User: The target is a lipocalin/cytosolic fatty-acid binding domain-containing protein from Octopus bimaculoides, possibly a single domain of it, and the binder is a nanobody.

Target sequence: MSALNGKWLLDRIENGQEFLQKLQIPDEDKQKAEVFLDPVNEIIQEIEINGQHLTINISAKNGWSEENKATFGKPVEQCHFGREFTASYKLVGDTIEEHQKGMFEANTTRKVDENGELVMTIVAGDAHCKRIYKRI

Starting nanobody: EVQLVESGGGLVQPGGSLRLSCAASDYLKNLYRVGWYRQAPGKGREFVAAIYLNGGTLYADSVKGRFTISRDNSKNTVYLQMNSLRAEDTAVYYCAARSAGFDLKLYWGQGTQVTVSS

Backbone model:
């Protein structure tokens, strides 16, 4: 049973403004992402690892939600806010590694740190940020 | 600390117009983003529109083409012009501001009621 399983409330973002400034995507897409992550939206990430299957549900307090299902090692098509991405996931020890291609290419890791917080580290080129969640 | 004071709410018939104002205690040039959320009874706050320091604007899909956000730097005031109002626009409208990027907290006004009713 992975420590990643469960419901996680977005608590804080590190280096988020610099990350978005470095991305080479349209300003409207940056603005949509920024507004989505406003603290008032109370973003919840629910992770379920079941054998080779991964489910990640993202939801906001206003009722919006999106479910993403994947099989480790197999690419999957995803759509986020009208933009298409191809993502692949690997489970390496206690860490989920995600590679994503679309408007930009990114590598994301999800790991529970020594304080019991979910740390989602996103790297795109020389841009990086962390989204930190608390278990609920 | 940034203080925000909303005004301009009221009762209006469907199809009518209102203009909301948000007066800021700091110069608008020092605010990264000023905008509006709204909250209908029993629901969470919903993003409506924002204007950024660089002049860019963002609108929720539900209000595009009906609402226009603008600013007057000399009055430290942001405006939300609401046209073609519908019953579903009924809500308390909150001004919200960020003095820097989204790594910092949002500042909120106390809200102004907008009621769209026959």
């Amino acid at each position: 049973m992975s420590a990643l399983n469960g419901k996680w409330l977005l608590d804080r973002i590190e280096n988020g403004q610099e990350f978005l400034q470095k991305l080479q995507i349209p300003d409207e897409d940056k603005q949509k992402a920024e507004v989505f992550l406003d603290p008032v939206n109370e973003i919840i990430q629910e992770i379920e690892i079941n054998g080779q299957h991964l489910t990640i549900n993202i939801s906001a307090k206003n009722g919006w939600s999106e479910e993403n299902k994947a099989t480790f090692g197999k690419p999957v098509e995803q759509c986020h806010f009208g933009r298409e991405f191809t993502a692949s996931y690997k489970l390496v020890g206690d860490t989920i590694e995600e590679h994503q291609k679309g408007m930009f290419e990114a590598n994301t890791t999800r790991k529970v740190d020594e304080n019991g917080e979910l740390v989602m580290t996103i790297v795109a080129g020389d841009a990086h940020c962390k989204r930190i969640y608390k278990r609920i | 600390e940034v203080q925000l004071v909303e005004s301009g709410g009221g009762l209006v018939q469907p199809g009518g117009s209102l203009r909301l104002s948000c007066a800021a205690s700091d110069y608008l040039k020092n605010l990264y983003r000023v905008g509006w959320y709204r909250q209908a009874p029993g629901k969470g706050r919903e993003f409506v529109a924002a204007i950024y320091l660089n002049g860019g604007t963002l609108y929720a899909d539900s209000v595009k083409g009906r609402f226009t956000i603008s600013r007057d730097n000399s009055k430290n005031t942001v405006y939300l012009q609401m046209n073609s109002l519908r019953a579903e626009d009924t809500a308390v409208y909150y001004c919200a501001a960020r003095s820097a990027g989204f790594d910092l907290k949002l500042y909120w006004g106390q809200g102004t009621q907008v009621t769209v009713s026959s």

Where do they meet?

Expert: The site spans the target's strand from L10 to E14, the adjoining N15, G16 and Q17, and a mostly helical stretch from D27 to N41. It mixes acidic residues, such as E34 and D38, with nonpolar ones, such as V35, P39 and V40. Numbering is sequential along each chain, with no antibody scheme. Nothing here comes from an assay: structures and effects on binding alike are a model's predictions.

User: Trial 1 gives the binder T57→S/D103→E/L106→V. Weaker or stronger?

Expert: Much weaker, by prediction, so the starting design remains the parent sequence, the best so far. In CDR3, L106 rests against target D38 and P39, which a shorter valine may not reach. T57 only grazes target Q31, and D103 has no steady partner. The variant cannot be placed reliably, and no single swap can be blamed.

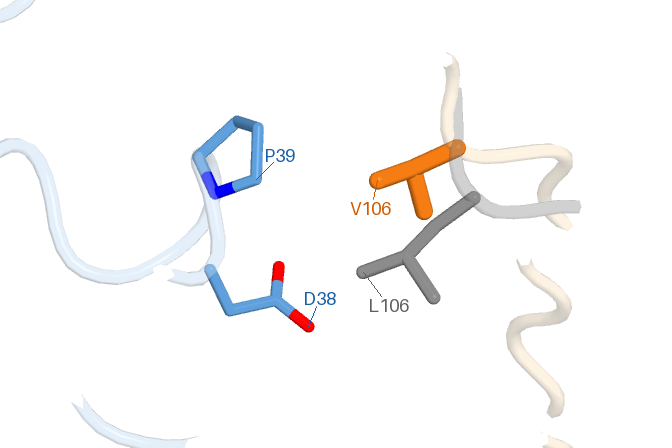
Binder L106→V beside target D38 and P39, with the old side chain gray, the new one orange and target residues blue. Here and below, any dashes link polar atoms that lie close in one sampled model; the discussion ignores those that don't recur across predictions.

User: What happens to binding in trial 2, K29→E/L58→F/F102→D?

Expert: It is predicted to go up, and all three swaps enter the parent sequence. In CDR2, F58 keeps leucine's contacts with target Q31, K32 and V35 and also reaches E28. In CDR3, F102 lies against target I13, G16, L20 and E34, whereas D102 sits against E14 and N15 and hydrogen-bonds to the backbone of N15 and G16. Binder position 29 has no steady contact either way, and framework R45 loses touch with target V40. Broader packing and a carboxylate suited to backbone amides may both help, but their effects cannot be separated.

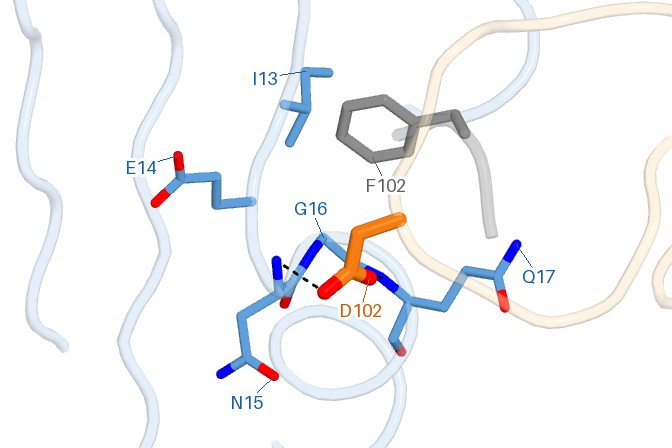
F102→D near target I13 through Q17, with the old binder laid onto the new pose.

User: For trial 3, determine whether binding rises after S99→G/G101→L/D102→T.

Expert: No, predicted binding falls steeply. In the parent sequence, S99 brushes target Q17, G101 hydrogen-bonds to it through its own backbone, and D102 holds the target backbone at N15 and G16. No dependable pose emerges. Moving the glycine and removing the carboxylate could reshape this part of CDR3.

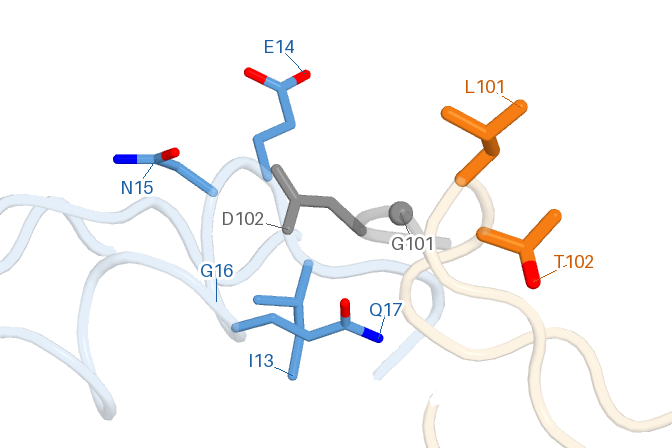
D102→T/G101→L laid onto the earlier pose, near target I13 through Q17.

User: Does trial 4, F58→V/R98→K/L106→F, favour binding or disfavour it?

Expert: It strongly disfavours it in the model, leaving the new contacts uncertain. Valine offers the target helix less surface than F58. Lysine keeps the charge of R98 but may miss its salt bridge to target E34, while phenylalanine at 106 could crowd target D38 and P39.

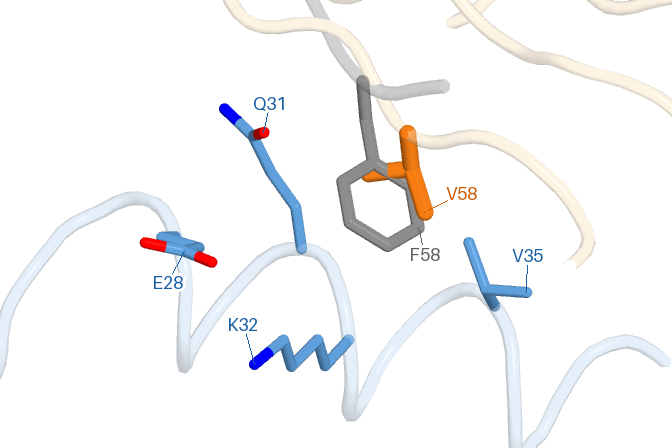
F58→V beside target E28, Q31, K32 and V35.

User: Trial 5, Y32→Q/F58→T/L106→F: good idea or bad idea for binding?

Expert: Bad idea, going by the prediction; binding drops sharply. The swaps remove the CDR1 ring that lies against target Q17 and E34, along with the ring at 58, and the binder finds no convincing position. L106→F recurs, but again in company, so its own cost is unknown.

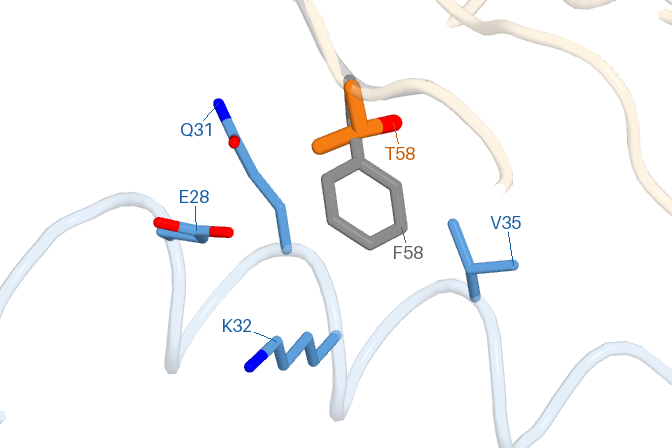
F58→T laid onto the earlier pose, beside target E28, Q31, K32 and V35.

User: Weaker or stronger: the trial 6 binder, with Y32→F/F58→Y/R98→F?

Expert: Far weaker, the model suggests, with no trustworthy pose. The swaps at 32 and 58 keep their rings, removing one hydroxyl and adding another. Phenylalanine at 98 cannot form arginine's salt bridge to target E34, which makes it a plausible cause, though the hydroxyls may matter too.

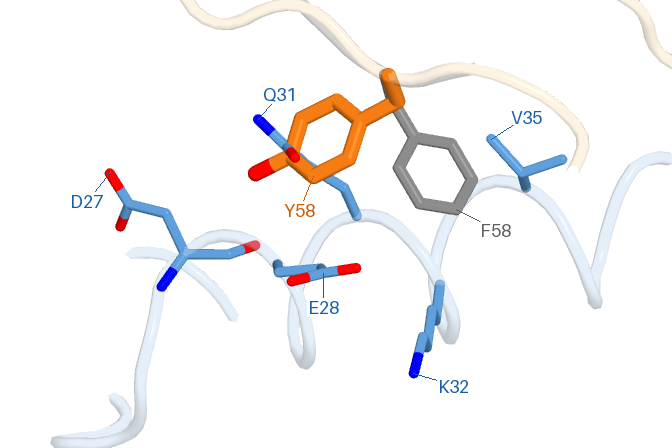
F58→Y laid onto the earlier pose, beside target D27, E28, Q31, K32 and V35.

User: What happens to binding with Y52→D/F58→N/D102→K in trial 7?

Expert: It is expected to go down a long way. In CDR2, Y52 leans on target Q31 and E34 and hydrogen-bonds to E34, which aspartate would probably repel. Asparagine gives up the aromatic surface at 58, and the lysine side chain cannot accept hydrogen bonds as D102 does. These are inferences, since the variant's placement is unresolved.

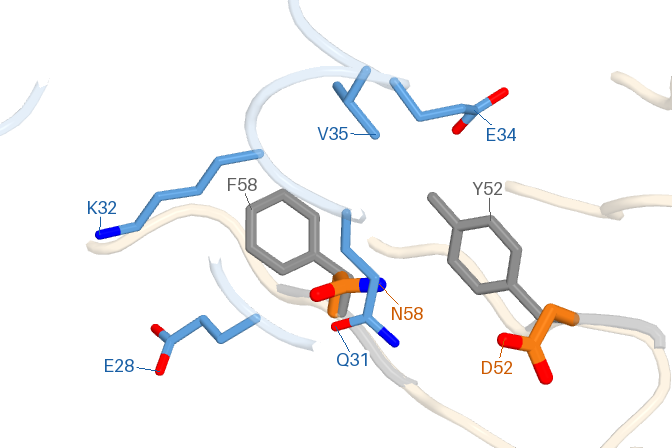
F58→N/Y52→D laid onto the earlier pose, beside target E28, Q31, K32, E34 and V35.

User: Trial 8 is Y32→H/R33→K/A100→Y. Does binding rise?

Expert: No, it falls heavily in the prediction, and no clear pose remains. In CDR1, R33 forms salt bridges with both target E34 and D38, a span that may suit arginine's broad tip better than lysine's single amine. Histidine also shrinks the ring at 32, and tyrosine adds bulk where A100 just skims target Q17.

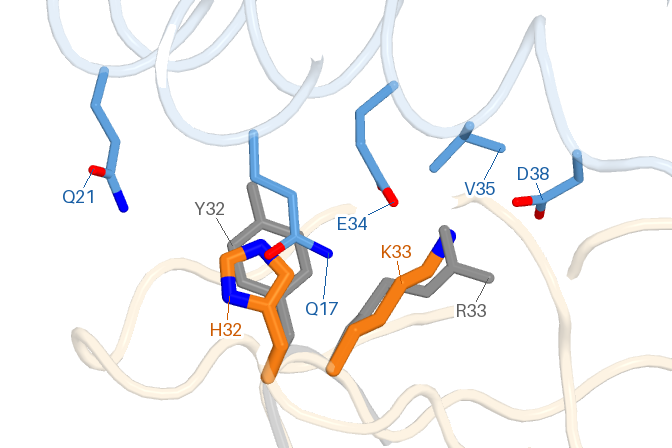
R33→K/Y32→H laid onto the earlier pose, near target Q17, Q21, E34, V35 and D38.

User: Does G101→S, trial 9, favour binding or disfavour it?

Expert: It disfavours predicted binding severely, and the model cannot settle on a pose. G101 bonds to target Q17 through its backbone, which serine also has, so that contact alone does not explain the loss. The loop may need a conformation that glycine adopts easily, or lack room for a side chain.

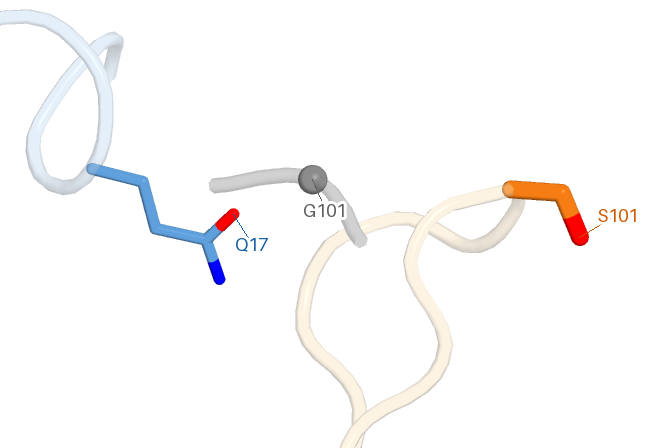
G101→S laid onto the earlier pose, beside target Q17.

User: Y52→T/G101→T/D102→V for trial 10: good idea or bad?

Expert: Bad idea by the model's estimate; binding drops a great deal, with no reliable placement. Threonine is probably too short to replace the bond from Y52 to target E34, and valine's side chain cannot hydrogen-bond to target N15 or G16. Losing G101 might be enough by itself.

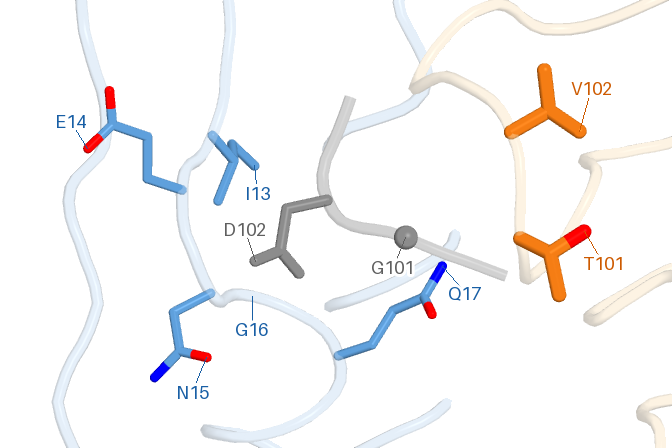
D102→V/G101→T laid onto the earlier pose, near target I13 through Q17.

User: Trial 11 is G101→V. Weaker or stronger?

Expert: Much weaker, as computed. The pose is too uncertain to tell whether the bond to target Q17 survives. Small, polar serine and branched, nonpolar valine both fare badly on their own, suggesting that the trouble lies in having a side chain here at all.

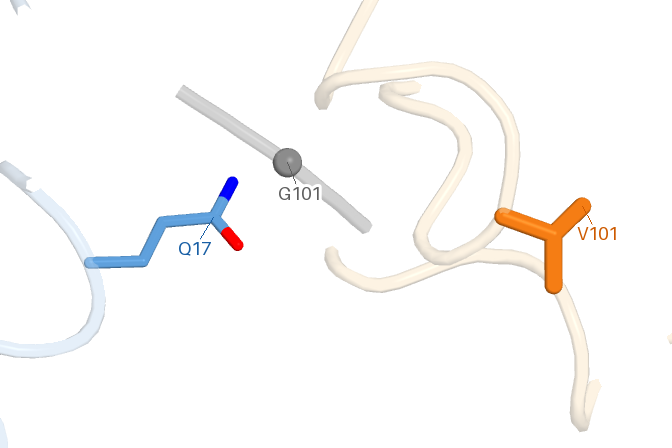
G101→V laid onto the earlier pose, beside target Q17.

User: What happens to binding in trial 12, the Y32→F/Y52→D/D102→K variant?

Expert: It is predicted to go down sharply, without a credible pose. As in trial 7, an acid replaces the tyrosine that bonds to target E34, and lysine replaces the aspartate that bonds to target N15 and G16. F58 is intact this time, and keeping it does not rescue this combination.

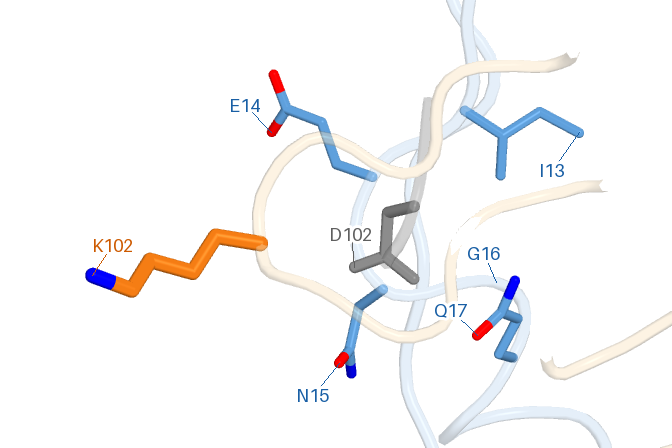
D102→K laid onto the earlier pose, near target I13 through Q17.

User: Determine whether binding rises after Y32→K/F58→Y/D102→E in trial 13.

Expert: No, modelled binding falls far below that of the parent sequence, and the binder shifts. K32 hardly reaches target E34, while Y58 and E102 have no steady partners. Binder R33 also loses its packing against target E34, K64 its salt bridge to target E28, and L106 its contact with target D38. Keeping a ring at 58 and an acid at 102 is apparently not enough in this combination.

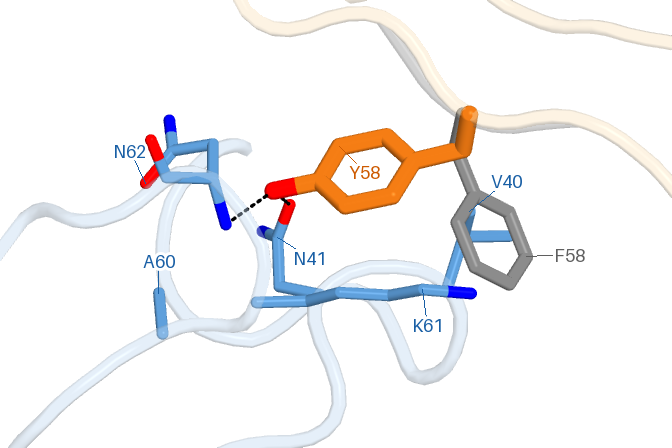
F58→Y near target V40, N41, A60, K61 and N62, with the old binder laid onto the new pose.

User: Does R33→F in trial 14 favour binding or disfavour it?

Expert: It greatly disfavours it in the prediction, leaving no well-defined complex. Phenylalanine offers bulk but cannot replace the salt bridges from R33 to target E34 and D38. This lone swap shows that the position matters to the model, probably because those acids need a positive partner.

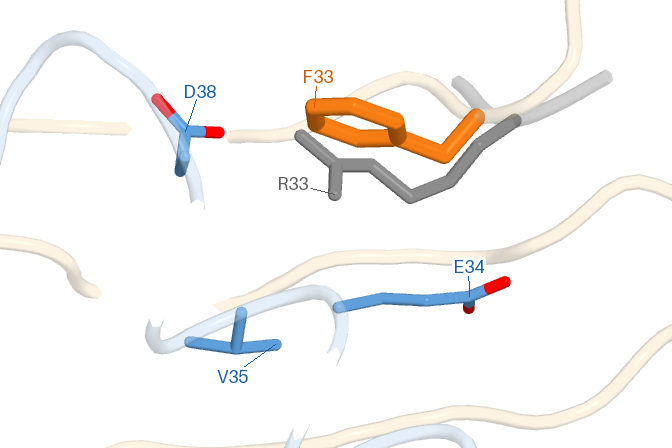
R33→F beside target E34, V35 and D38.

User: Trial 15, L104→W: good idea or bad idea for binding?

Expert: Good idea; predicted affinity rises, and the swap joins the parent sequence. In CDR3, L104 touches target L10, R12, I13 and P39. Tryptophan keeps those contacts, adds target D11 and L37, and hydrogen-bonds to the L37 backbone. Its large ring seems to fill the space between strand and helix better, while its ring NH supplies a donor that leucine's side chain lacks.

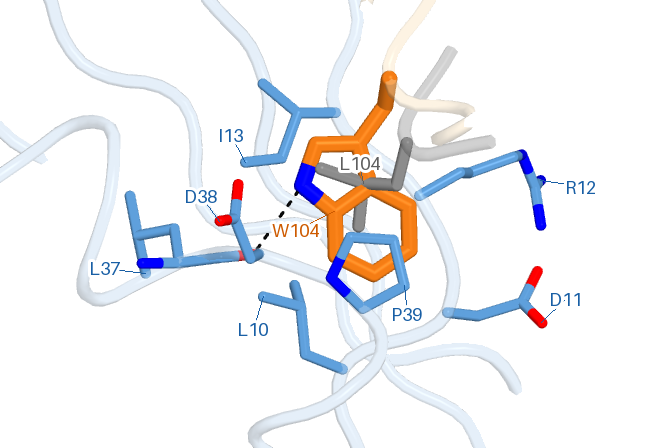
L104→W among target L10, D11, R12, I13, L37, D38 and P39.

User: Which design is best overall?

Expert: The one carrying K29→E/L58→F/F102→D/L104→W. It is predicted to bind far better than the start, with a confidently modelled interface.

Its sequence: EVQLVESGGGLVQPGGSLRLSCAASDYLENLYRVGWYRQAPGKGREFVAAIYLNGGTFYADSVKGRFTISRDNSKNTVYLQMNSLRAEDTAVYYCAARSAGDDWKLYWGQGTQVTVSS

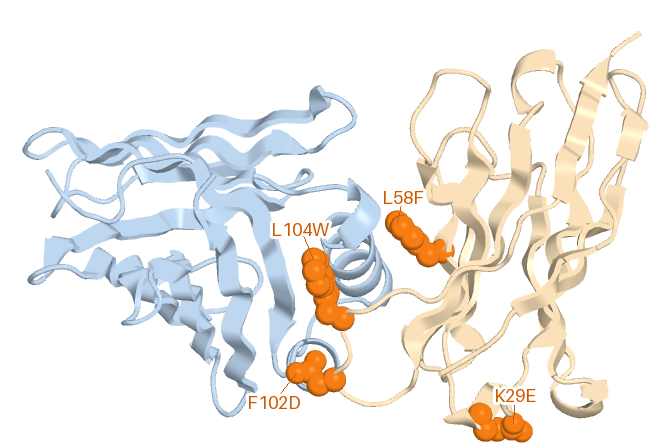
The whole final complex, with the target pale blue, the binder pale orange and side chains that differ from the start as orange spheres.

User: What does this target want from a binder?

Expert: The predictions favour arginines at binder 33 and 98 to pair with target E34 and D38, supported by hydrogen bonds from binder Y52 and Y37. In CDR3 they favour glycine at 101 beside target Q17, aspartate at 102 against the target backbone, and tryptophan at 104 between strand and helix. Around these, binder Y32, F47, F58, L106 and W108 supply aromatic or nonpolar packing.

The evidence is clearest for R33, G101 and W104, each isolated by a single swap. The rest depends on grouped swaps or contacts alone. The predictions argue against a side chain at 101 or loss of the arginine at 33 and, more tentatively, against replacing R98 or L106, shrinking the rings at 32, 52 and 58, placing an acid opposite target E34, or giving up the short carboxylate at 102.